User: The target is a DUF721 domain-containing protein from Candidatus Yanofskybacteria.

Target sequence: MFKSLNSRIAKKYGKIAKIQNTNIEIEKSFKSFMTEQFGPVAKNISCTVVYDNKANYAVFKFTNKTAANELSLRINELKRFLDKSGLKIGRIIIQ

Starting antibody Fv, with heavy (HC) and light (LC) chains each numbered sequentially: VH: EVQLVESGGGLVQPGKSLKLSCEASGFTVRYGEMHWVRQAPGRGLESVAYIRGSGGDIKYADAVKGRFTVSRDNAKNLLFLQMNILKSEDTAMYYCARWFFGLSYWGQGTMVTVSS VL: DIQMTQSPSSLPASLGDRVTINCQASQDGFIYFNWYQQKPGKAPKLLIYYNDNLADGVPSRFSGSGSGRDSSFTISSLESEDIGSYYCQQRSQDSVTFGPGTKLEIK

The predicted pose of the binder on its target:
Amino acid sequence: MFKSLNSRIAKKYGKIAKIQNTNIEIEKSFKSFMTEQFGPVAKNISCTVVYDNKANYAVFKFTNKTAANELSLRINELKRFLDKSGLKIGRIIIQ
Amino acid sequence: EVQLVESGGGLVQPGKSLKLSCEASGFTVRYGEMHWVRQAPGRGLESVAYIRGSGGDIKYADAVKGRFTVSRDNAKNLLFLQMNILKSEDTAMYYCARWFFGLSYWGQGTMVTVSS
Amino acid sequence: DIQMTQSPSSLPASLGDRVTINCQASQDGFIYFNWYQQKPGKAPKLLIYYNDNLADGVPSRFSGSGSGRDSSFTISSLESEDIGSYYCQQRSQDSVTFGPGTKLEIK
């Protein structure tokens, strides 16, 4: 049945797109948070986010260790900011 | 260039109030994490309070909780320290400082003397 | 508040000496240590941030370390301009506390 196969493909793509959208939403909200905390110069800070949907945690990976150290002092504020944006993350890990 | 200039210090009697100001230039206090640090004559440095960027927490040292209040005016780029119920132990040079990977920028301080 | 100790409280030293100052926080946790120099009548100046990073414009003879509750600050070869008071500072998520200071003097 062509309809059944197409439905399974669409469900798989929807799942992948949701995971990618969540990472993108976290990254966008994080960049807004960094701008609120540090101003426009924060756009020069490179950070990637990997969200684990099953364990409900986000890993923030920095190329600059001192930027990572600075964020680790603001985890509670970051959680509140993400929560206000509708992103309820259980655990935040800074690398 | 970042510059911080404190003002509002002076001689006050115990139990009275005083409001300190810090004028910032070269950055926006809305975004900055700002600190008040004091130093009694001949003594060491003591953290008084800090306020983080927009929407961030305000923290106070135990010795000043309930008596001191930090605020800011983002439009005028000013940081304030409202000091109420002043005690002789509050006599100190008061510094305004900006946190940017440590307290990287300091004003020259304003002296507060609490004496009868 | 987290309590801080700093030793020694006073340090007479000769030019060229290797100088070490130690600092300890009263609690464990994610604690970073900063180090400041203060000349008489002047505002403090940041030397070391987040344990071991040298602040801009600070000579390479200054270094720091930090692990757990402990931090160490070193001047590899003392110069006359290094005279003054030195303060460690702990920074955690909700707390900032200075150590009591070390007065560095020429013998």
């Amino acid at each position: 049945m062509f309809k059944s196969l197409n439905s399974r493909i669409a469900k798989k793509y929807g799942k992948i797109a949701k995971i990618q959208n969540t990472n993108i939403e976290i990254e966008k909200s994080f960049k807004s948070f960094m701008t609120e905390q540090f101003g426009p110069v924060a756009k020069n800070i490179s950070c990637t986010v990997v969200y684990d949907n099953k364990a409900n945690y986000a890993v923030f990976k920095f190329t600059n260790k001192t930027a990572a150290n600075e964020l680790s002092l603001r985890i509670n504020e970051l959680k509140r900011f993400l929560d206000k944006s509708g992103l309820k993350i259980g655990r935040i890990i800074i690398q | 260039e970042v510059q911080l200039v404190e003002s509002g210090g002076g001689l006050v009697q115990p139990g009275k109030s005083l409001k300190l100001s810090c004028e910032a230039s070269g950055f926006t206090v809305r975004y900055g994490e700002m600190h008040w640090v004091r130093q009694a004559p001949g003594r060491g440095l003591e953290s008084v309070a800090y306020i983080r960027g927009s929407g961030g927490d305000i923290k106070y040292a135990d010795a000043v909780k309930g008596r001191f209040t930090v605020s800011r005016d983002n439009a005028k780029n000013l940081l304030f320290l409202q000091m109420n119920i002043l005690k002789s132990e509050d006599t100190a040079m008061y510094y305004c400082a900006r946190w940017f990977f440590g307290l990287s920028y300091w004003g020259q301080g304003t002296m507060v003397t609490v004496s009868s | 508040d987290i309590q801080m100790t700093q030793s020694p409280s006073s340090l007479p030293a000769s030019l060229g000496d290797r100088v070490t100052i130690n600092c300890q926080a009263s609690q464990d946790g994610f604690i970073y240590f900063n180090w400041y120099q203060q000349k008489p009548g002047k505002a403090p100046k940041l030397l070391i941030y987040y344990n071991d990073n040298l602040a801009d414009g600070v000579p390479s003879r200054f270094s720091g370390s930090g692990s757990g509750r402990d931090s160490s600050f070193t001047i590899s070869s003392l110069e006359s301009e290094d005279i003054g008071s030195y303060y460690c500072q702990q920074r955690s998520q909700d707390s900032v506390t200075f150590g009591p200071g070390t007065k560095l003097e020429i013998k």

Advisor: All structures and binding effects here are computed predictions, not measurements.

User: What verdict would you give HC Gly55Arg for binding the target?

Advisor: Neutral; predicted binding is flat. This CDR-H2 glycine has no stable contact. Arginine packs against target Glu36 and forms a salt bridge with it, but also approaches the positive target Lys84. Nearby backbone hydrogen bonds appear while some contacts with target Glu77 vanish, so gains and losses may cancel. The starting sequence remains the working design.

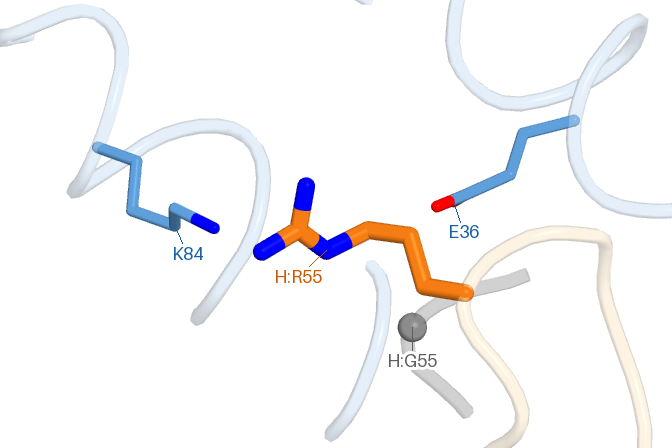
HC Gly55Arg beside target Glu36 and Lys84, with the old side chain gray, the new one orange and target residues blue. Dashes in these pictures mark polar contacts in a single prediction; the text goes by what most predictions agree on, which may be fewer bonds.

User: Assuming a candidate with HC Gly56Asn and LC Arg91Gly were built, would it beat the working design?

Advisor: Probably not; it is predicted to fall short. HC Gly56 only grazes target Glu77, while LC Arg91 in CDR-L3 packs against target Leu73. Glycine removes that side chain, a plausible cost, but the candidate has no reliable pose and neither mutation is tested alone. Both are dropped.

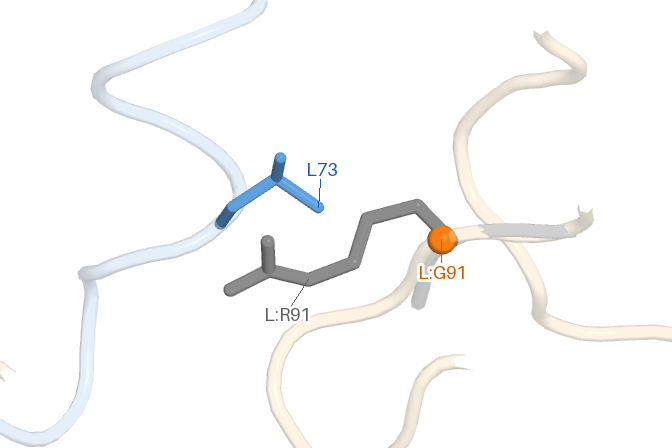
LC Arg91Gly overlaid on the earlier pose, near target Leu73.

User: True or false: LC Asn53Asp binds the target less tightly than the working design does.

Advisor: True, it is predicted to bind less tightly. The CDR-L2 asparagine just brushes target Thr66, and aspartate's contacts are uncertain. A negative charge may be unwelcome in the region of target Glu70, though the contacts don't establish that. Asparagine stays.

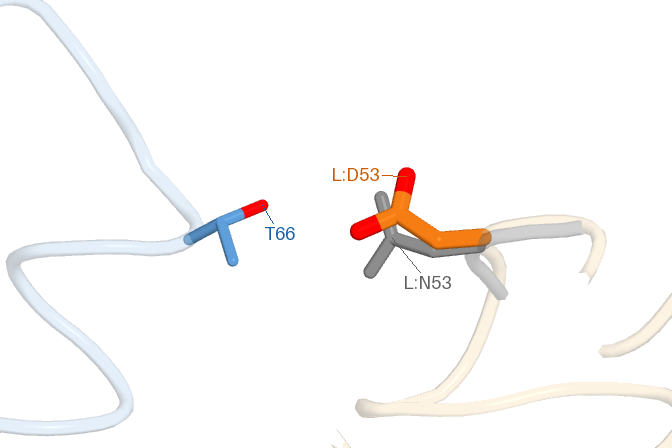
LC Asn53Asp near target Thr66.

User: Evaluate the effect of HC Tyr31Lys with HC Glu33Gln on affinity.

Advisor: Predicted affinity decreases. In CDR-H1, Tyr31 lies against target Thr35, Glu36, Phe38, Gly39 and Pro40, and Glu33 forms a salt bridge with target Arg74. The pair replaces the ring with a positive side chain and neutralizes the bridging acid. Either could matter, and no dependable pose emerges to tell them apart. Neither is kept.

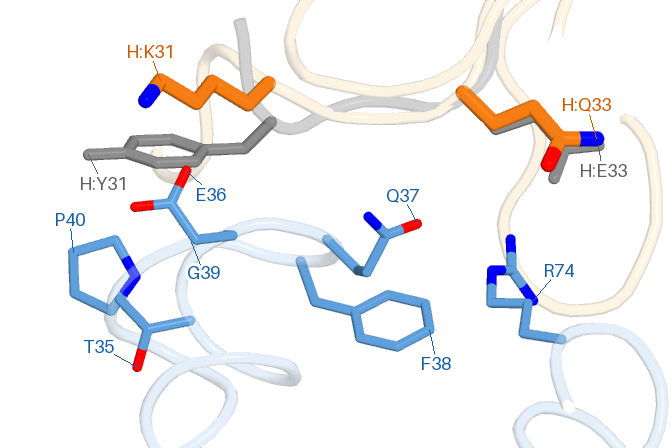
HC Tyr31Lys and HC Glu33Gln overlaid on the earlier pose, near target Thr35 to Pro40 and Arg74.

User: Is HC Tyr31His with HC Asp57Tyr likely to hurt the interaction?

Advisor: No, the predicted interaction stays about the same. Histidine covers less surface than tyrosine, packing on target Gly39 and hydrogen-bonding to the backbone of target Thr35. In CDR-H2, Tyr57 still rests against target Glu77. It gives up aspartate's salt bridge to target Arg80, but also removes a negative charge beside that glutamate, which may compensate. The working design is unchanged.

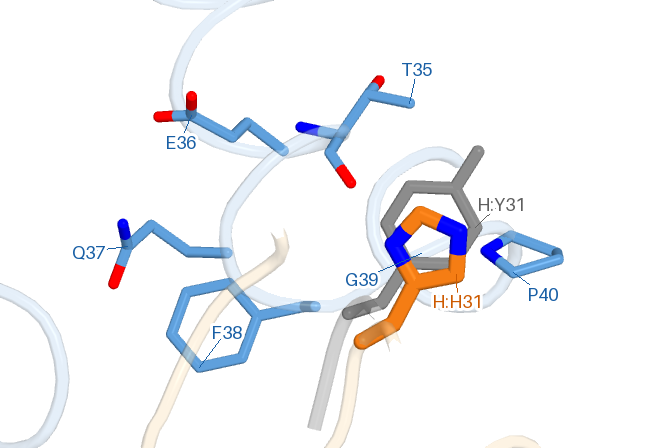
HC Tyr31His beside target Thr35 to Pro40.

User: What is your verdict on HC Gly53Asp with LC Asp94Tyr?

Advisor: Unfavourable; predicted binding goes down. HC Gly53 skims target Glu36 and Gln37, and LC Asp94 hardly reaches target Asn76. The new aspartate might crowd its loop or repel the target's Glu36, but with both mutations present and the pose uncertain, that is conjecture. Both are set aside.

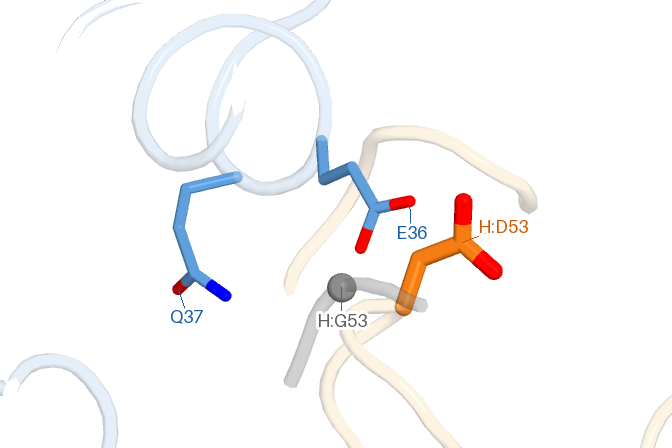
HC Gly53Asp near target Glu36 and Gln37.

User: Assuming HC Arg52Asn were built, would it beat the working design?

Advisor: Most likely, yes, according to the prediction. This CDR-H2 arginine forms a salt bridge with target Glu77 and a hydrogen bond to the backbone of target Leu73, but sits close to target Arg74. Asparagine simply hydrogen-bonds to the same glutamate. Shedding bulk and charge repulsion may outweigh the lost bridge, although LC Arg91 now approaches target Arg74. This becomes the working design.

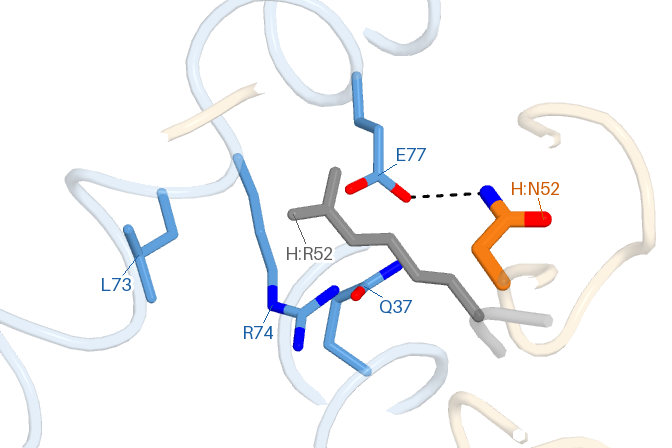
HC Arg52Asn among target Gln37, Leu73, Arg74 and Glu77.

User: True or false: adding HC Asp57Thr makes it bind less tightly.

Advisor: False; predicted binding is roughly equal. Aspartate is attracted to target Arg80 but repelled by target Glu77. Neutral threonine hydrogen-bonds to both and still packs on the glutamate, apparently an even trade. Aspartate stays.

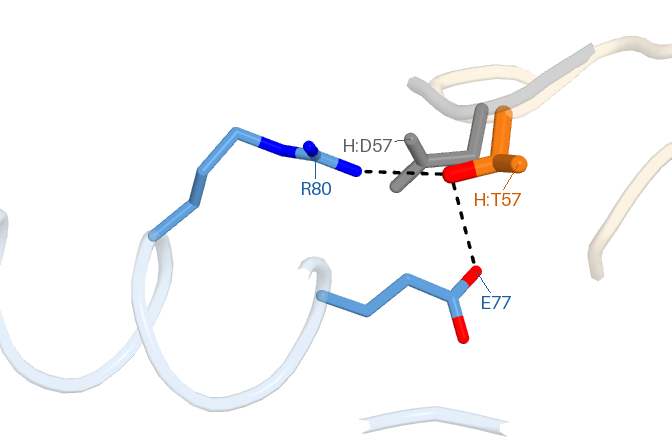
HC Asp57Thr beside target Glu77 and Arg80.

User: Evaluate the effect of HC Arg30Phe with LC Asn53Phe on affinity.

Advisor: Affinity is expected to decrease. HC Arg30 has no lasting contact, and LC Asn53 only brushes target Thr66. Neither phenylalanine can be placed reliably, so the contacts don't explain the loss. Both substitutions tried at LC position 53 accompany a decline, though only aspartate is isolated. The pair is dropped.

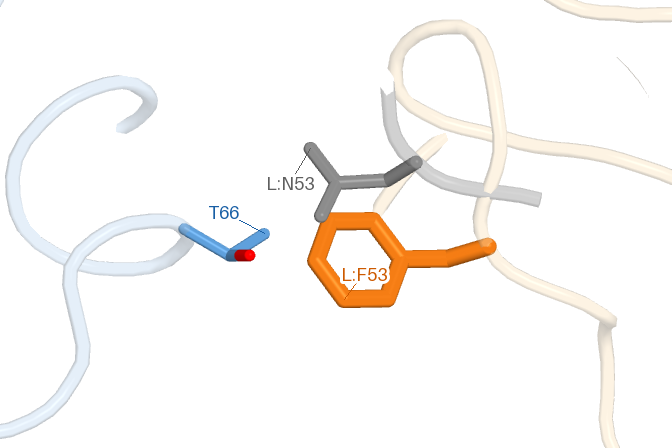
LC Asn53Phe near target Thr66.

User: Is HC Tyr31Phe with HC Asp57Met likely to hurt the interaction?

Advisor: No, it probably stays the same in the prediction. Phenylalanine packs on target Glu36, Gly39 and Pro40 just as tyrosine does, suggesting the hydroxyl adds little. Methionine keeps the packing against target Glu77 while losing both aspartate's repulsion there and its salt bridge to target Arg80. Neither is carried forward.

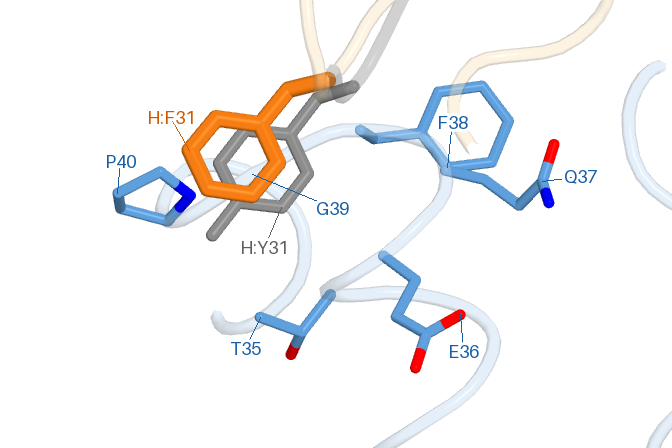
HC Tyr31Phe beside target Thr35 to Pro40.

User: What verdict would you give HC Gly55Arg now that HC Asn52 is in place?

Advisor: Unfavourable; computed binding goes down. Glycine still has no stable contact, and this time arginine yields no trustworthy pose, leaving the cause unclear. The mutation is neutral alongside HC Arg52, so its effect seems to depend on the rest of the loop. Glycine stays.

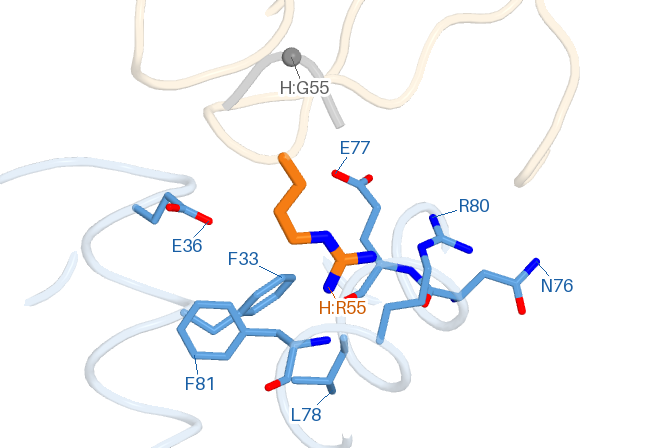
HC Gly55Arg overlaid on the earlier pose, with target residues including Glu36, Glu77 and Arg80.

User: Assuming HC Tyr31Ser were built, would it beat the working design?

Advisor: Probably not; they are predicted to be even. Serine gives up the ring's packing on target Glu36, Gly39 and Pro40, retaining only a faint touch on the glutamate. That packing therefore seems dispensable, and a missing ring alone is unlikely to explain the decline with HC Tyr31Lys and Glu33Gln. The working design keeps tyrosine.

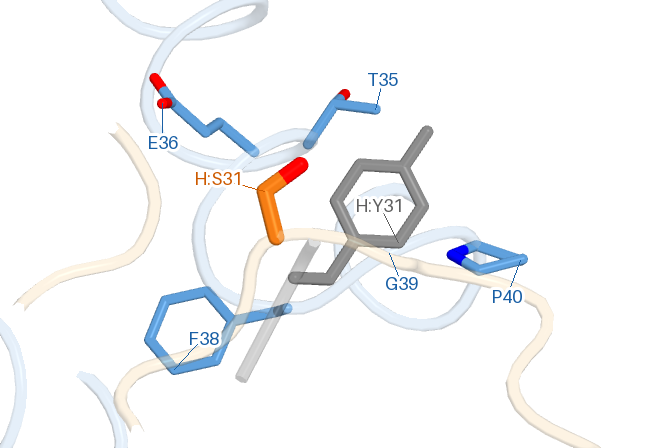
HC Tyr31Ser near target Thr35, Glu36, Phe38, Gly39 and Pro40.

User: True or false: LC Tyr32Leu binds less tightly than the working design does.

Advisor: False; it is predicted to bind far more tightly. The CDR-L1 tyrosine packs on target Asn69 and Leu73 and hydrogen-bonds to the asparagine. Leucine keeps the packing without the bond, and LC Phe30 now settles against target Ser72 and Leu73. The smaller side chain may allow a closer hydrophobic fit, enough to outweigh also losing HC Trp99's hydrogen bond to target Glu70 and LC Gln93's packing on target Asn76. This becomes the working design.

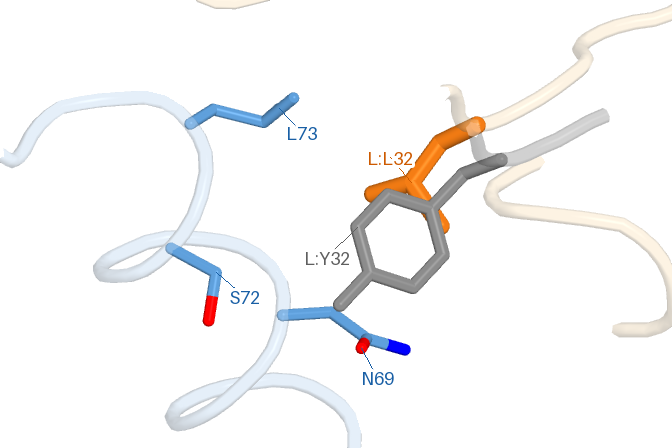
LC Tyr32Leu beside target Asn69, Ser72 and Leu73.

User: Evaluate the effect of HC Asn52Ser with LC Ser92Phe on affinity.

Advisor: Predicted affinity increases. HC Ser52 keeps asparagine's hydrogen bond to target Glu77 and also packs against it. LC Ser92 grazes target Leu73, whereas phenylalanine there finds no consistent contact. The pose shifts: HC Val29 meets target Gln37 and Phe38, and HC Ser54 gains a backbone hydrogen bond with target Glu77. Meanwhile HC Glu33's salt bridge to target Arg74 disappears, along with some packing by HC Tyr31 and LC Phe30. The new fit may explain the gain, but neither mutation can be credited alone. Both join the working design.

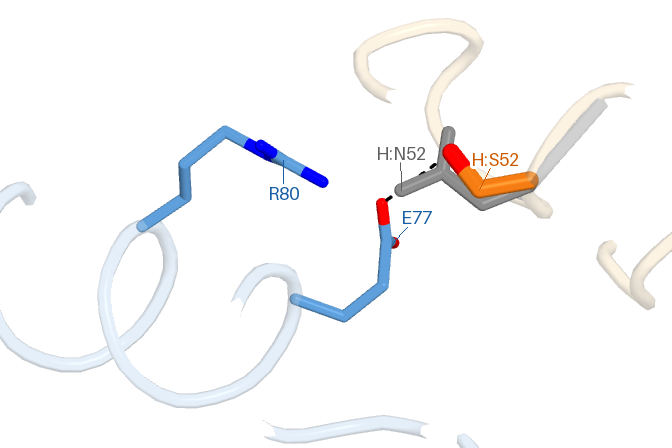
HC Asn52Ser near target Glu77 and Arg80, with the old binder overlaid on the new pose.

User: Is HC Thr28Ser with HC Ser52Arg likely to hurt the interaction?

Advisor: Yes, it is predicted to hurt it badly. HC Thr28 scarcely contacts target Pro40, while HC Ser52 sits against target Glu77. Restoring a long, positive side chain may disrupt that fit, consistent with the earlier gain from removing arginine. Still, the pose is unreliable and HC Thr28Ser may contribute. Neither is kept.

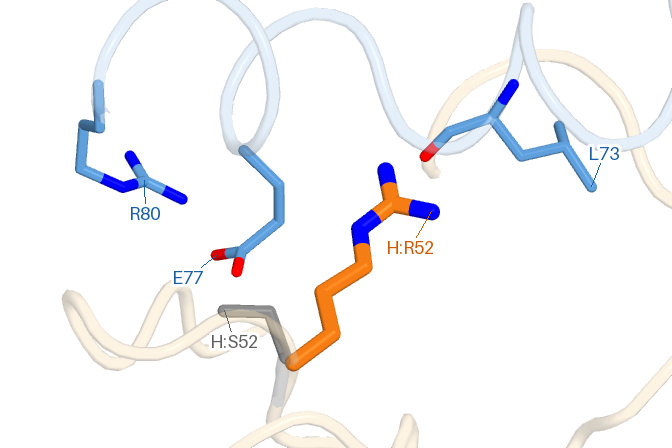
HC Ser52Arg overlaid on the earlier pose, near target Leu73, Glu77 and Arg80.

User: Which design comes out best overall?

Advisor: The one carrying HC Arg52Ser, LC Tyr32Leu and LC Ser92Phe. It is predicted to bind far better than the start, with a confidently modelled interface.

Its sequence is: VH: EVQLVESGGGLVQPGKSLKLSCEASGFTVRYGEMHWVRQAPGRGLESVAYISGSGGDIKYADAVKGRFTVSRDNAKNLLFLQMNILKSEDTAMYYCARWFFGLSYWGQGTMVTVSS VL: DIQMTQSPSSLPASLGDRVTINCQASQDGFILFNWYQQKPGKAPKLLIYYNDNLADGVPSRFSGSGSGRDSSFTISSLESEDIGSYYCQQRFQDSVTFGPGTKLEIK

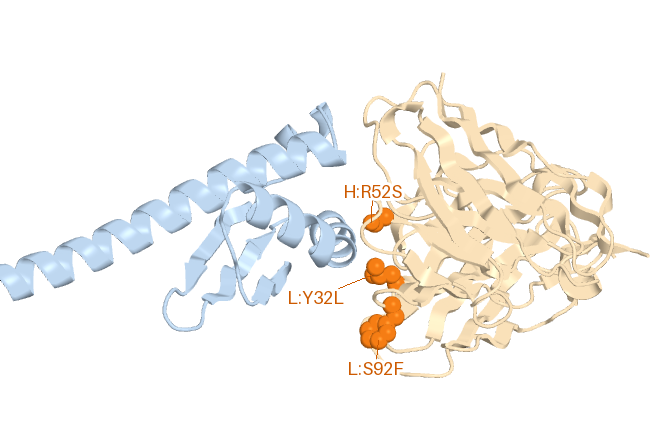
The final complex, with the target pale blue, the binder pale orange and side chains that differ from the start as orange spheres.

User: What does this target want from a binder?

Advisor: The predictions favor hydrophobic packing edged with hydrogen bonds, mostly along the target's helix from Thr66 to Arg80. HC Trp99 and LC Arg91 cover target Leu73, while HC Val29, Phe100 and Phe101 meet target Phe38. Target Glu70 hydrogen-bonds with HC Trp99, the HC Phe101 backbone and LC Tyr50, and target Thr66 meets LC Tyr49 and Asn53. Most of these binder residues are never varied, so their importance is inferred from the structure.

The clearest predicted preferences are leucine over tyrosine at LC 32, against target Asn69, and a small, neutral hydrogen-bonding side chain at HC 52, facing target Glu77. HC 31 and HC 57 tolerate varied side chains without gain.

The predictions argue against arginine at HC 52, arginine at HC 55 once HC 52 is asparagine, and aspartate at LC 53. Removing the LC Arg91 side chain is also suspect, though it is only tested in a pair. Salt bridges alone are a poor guide here, since opposite charges lie close together on this surface and a residue that pairs with one can be repelled by another.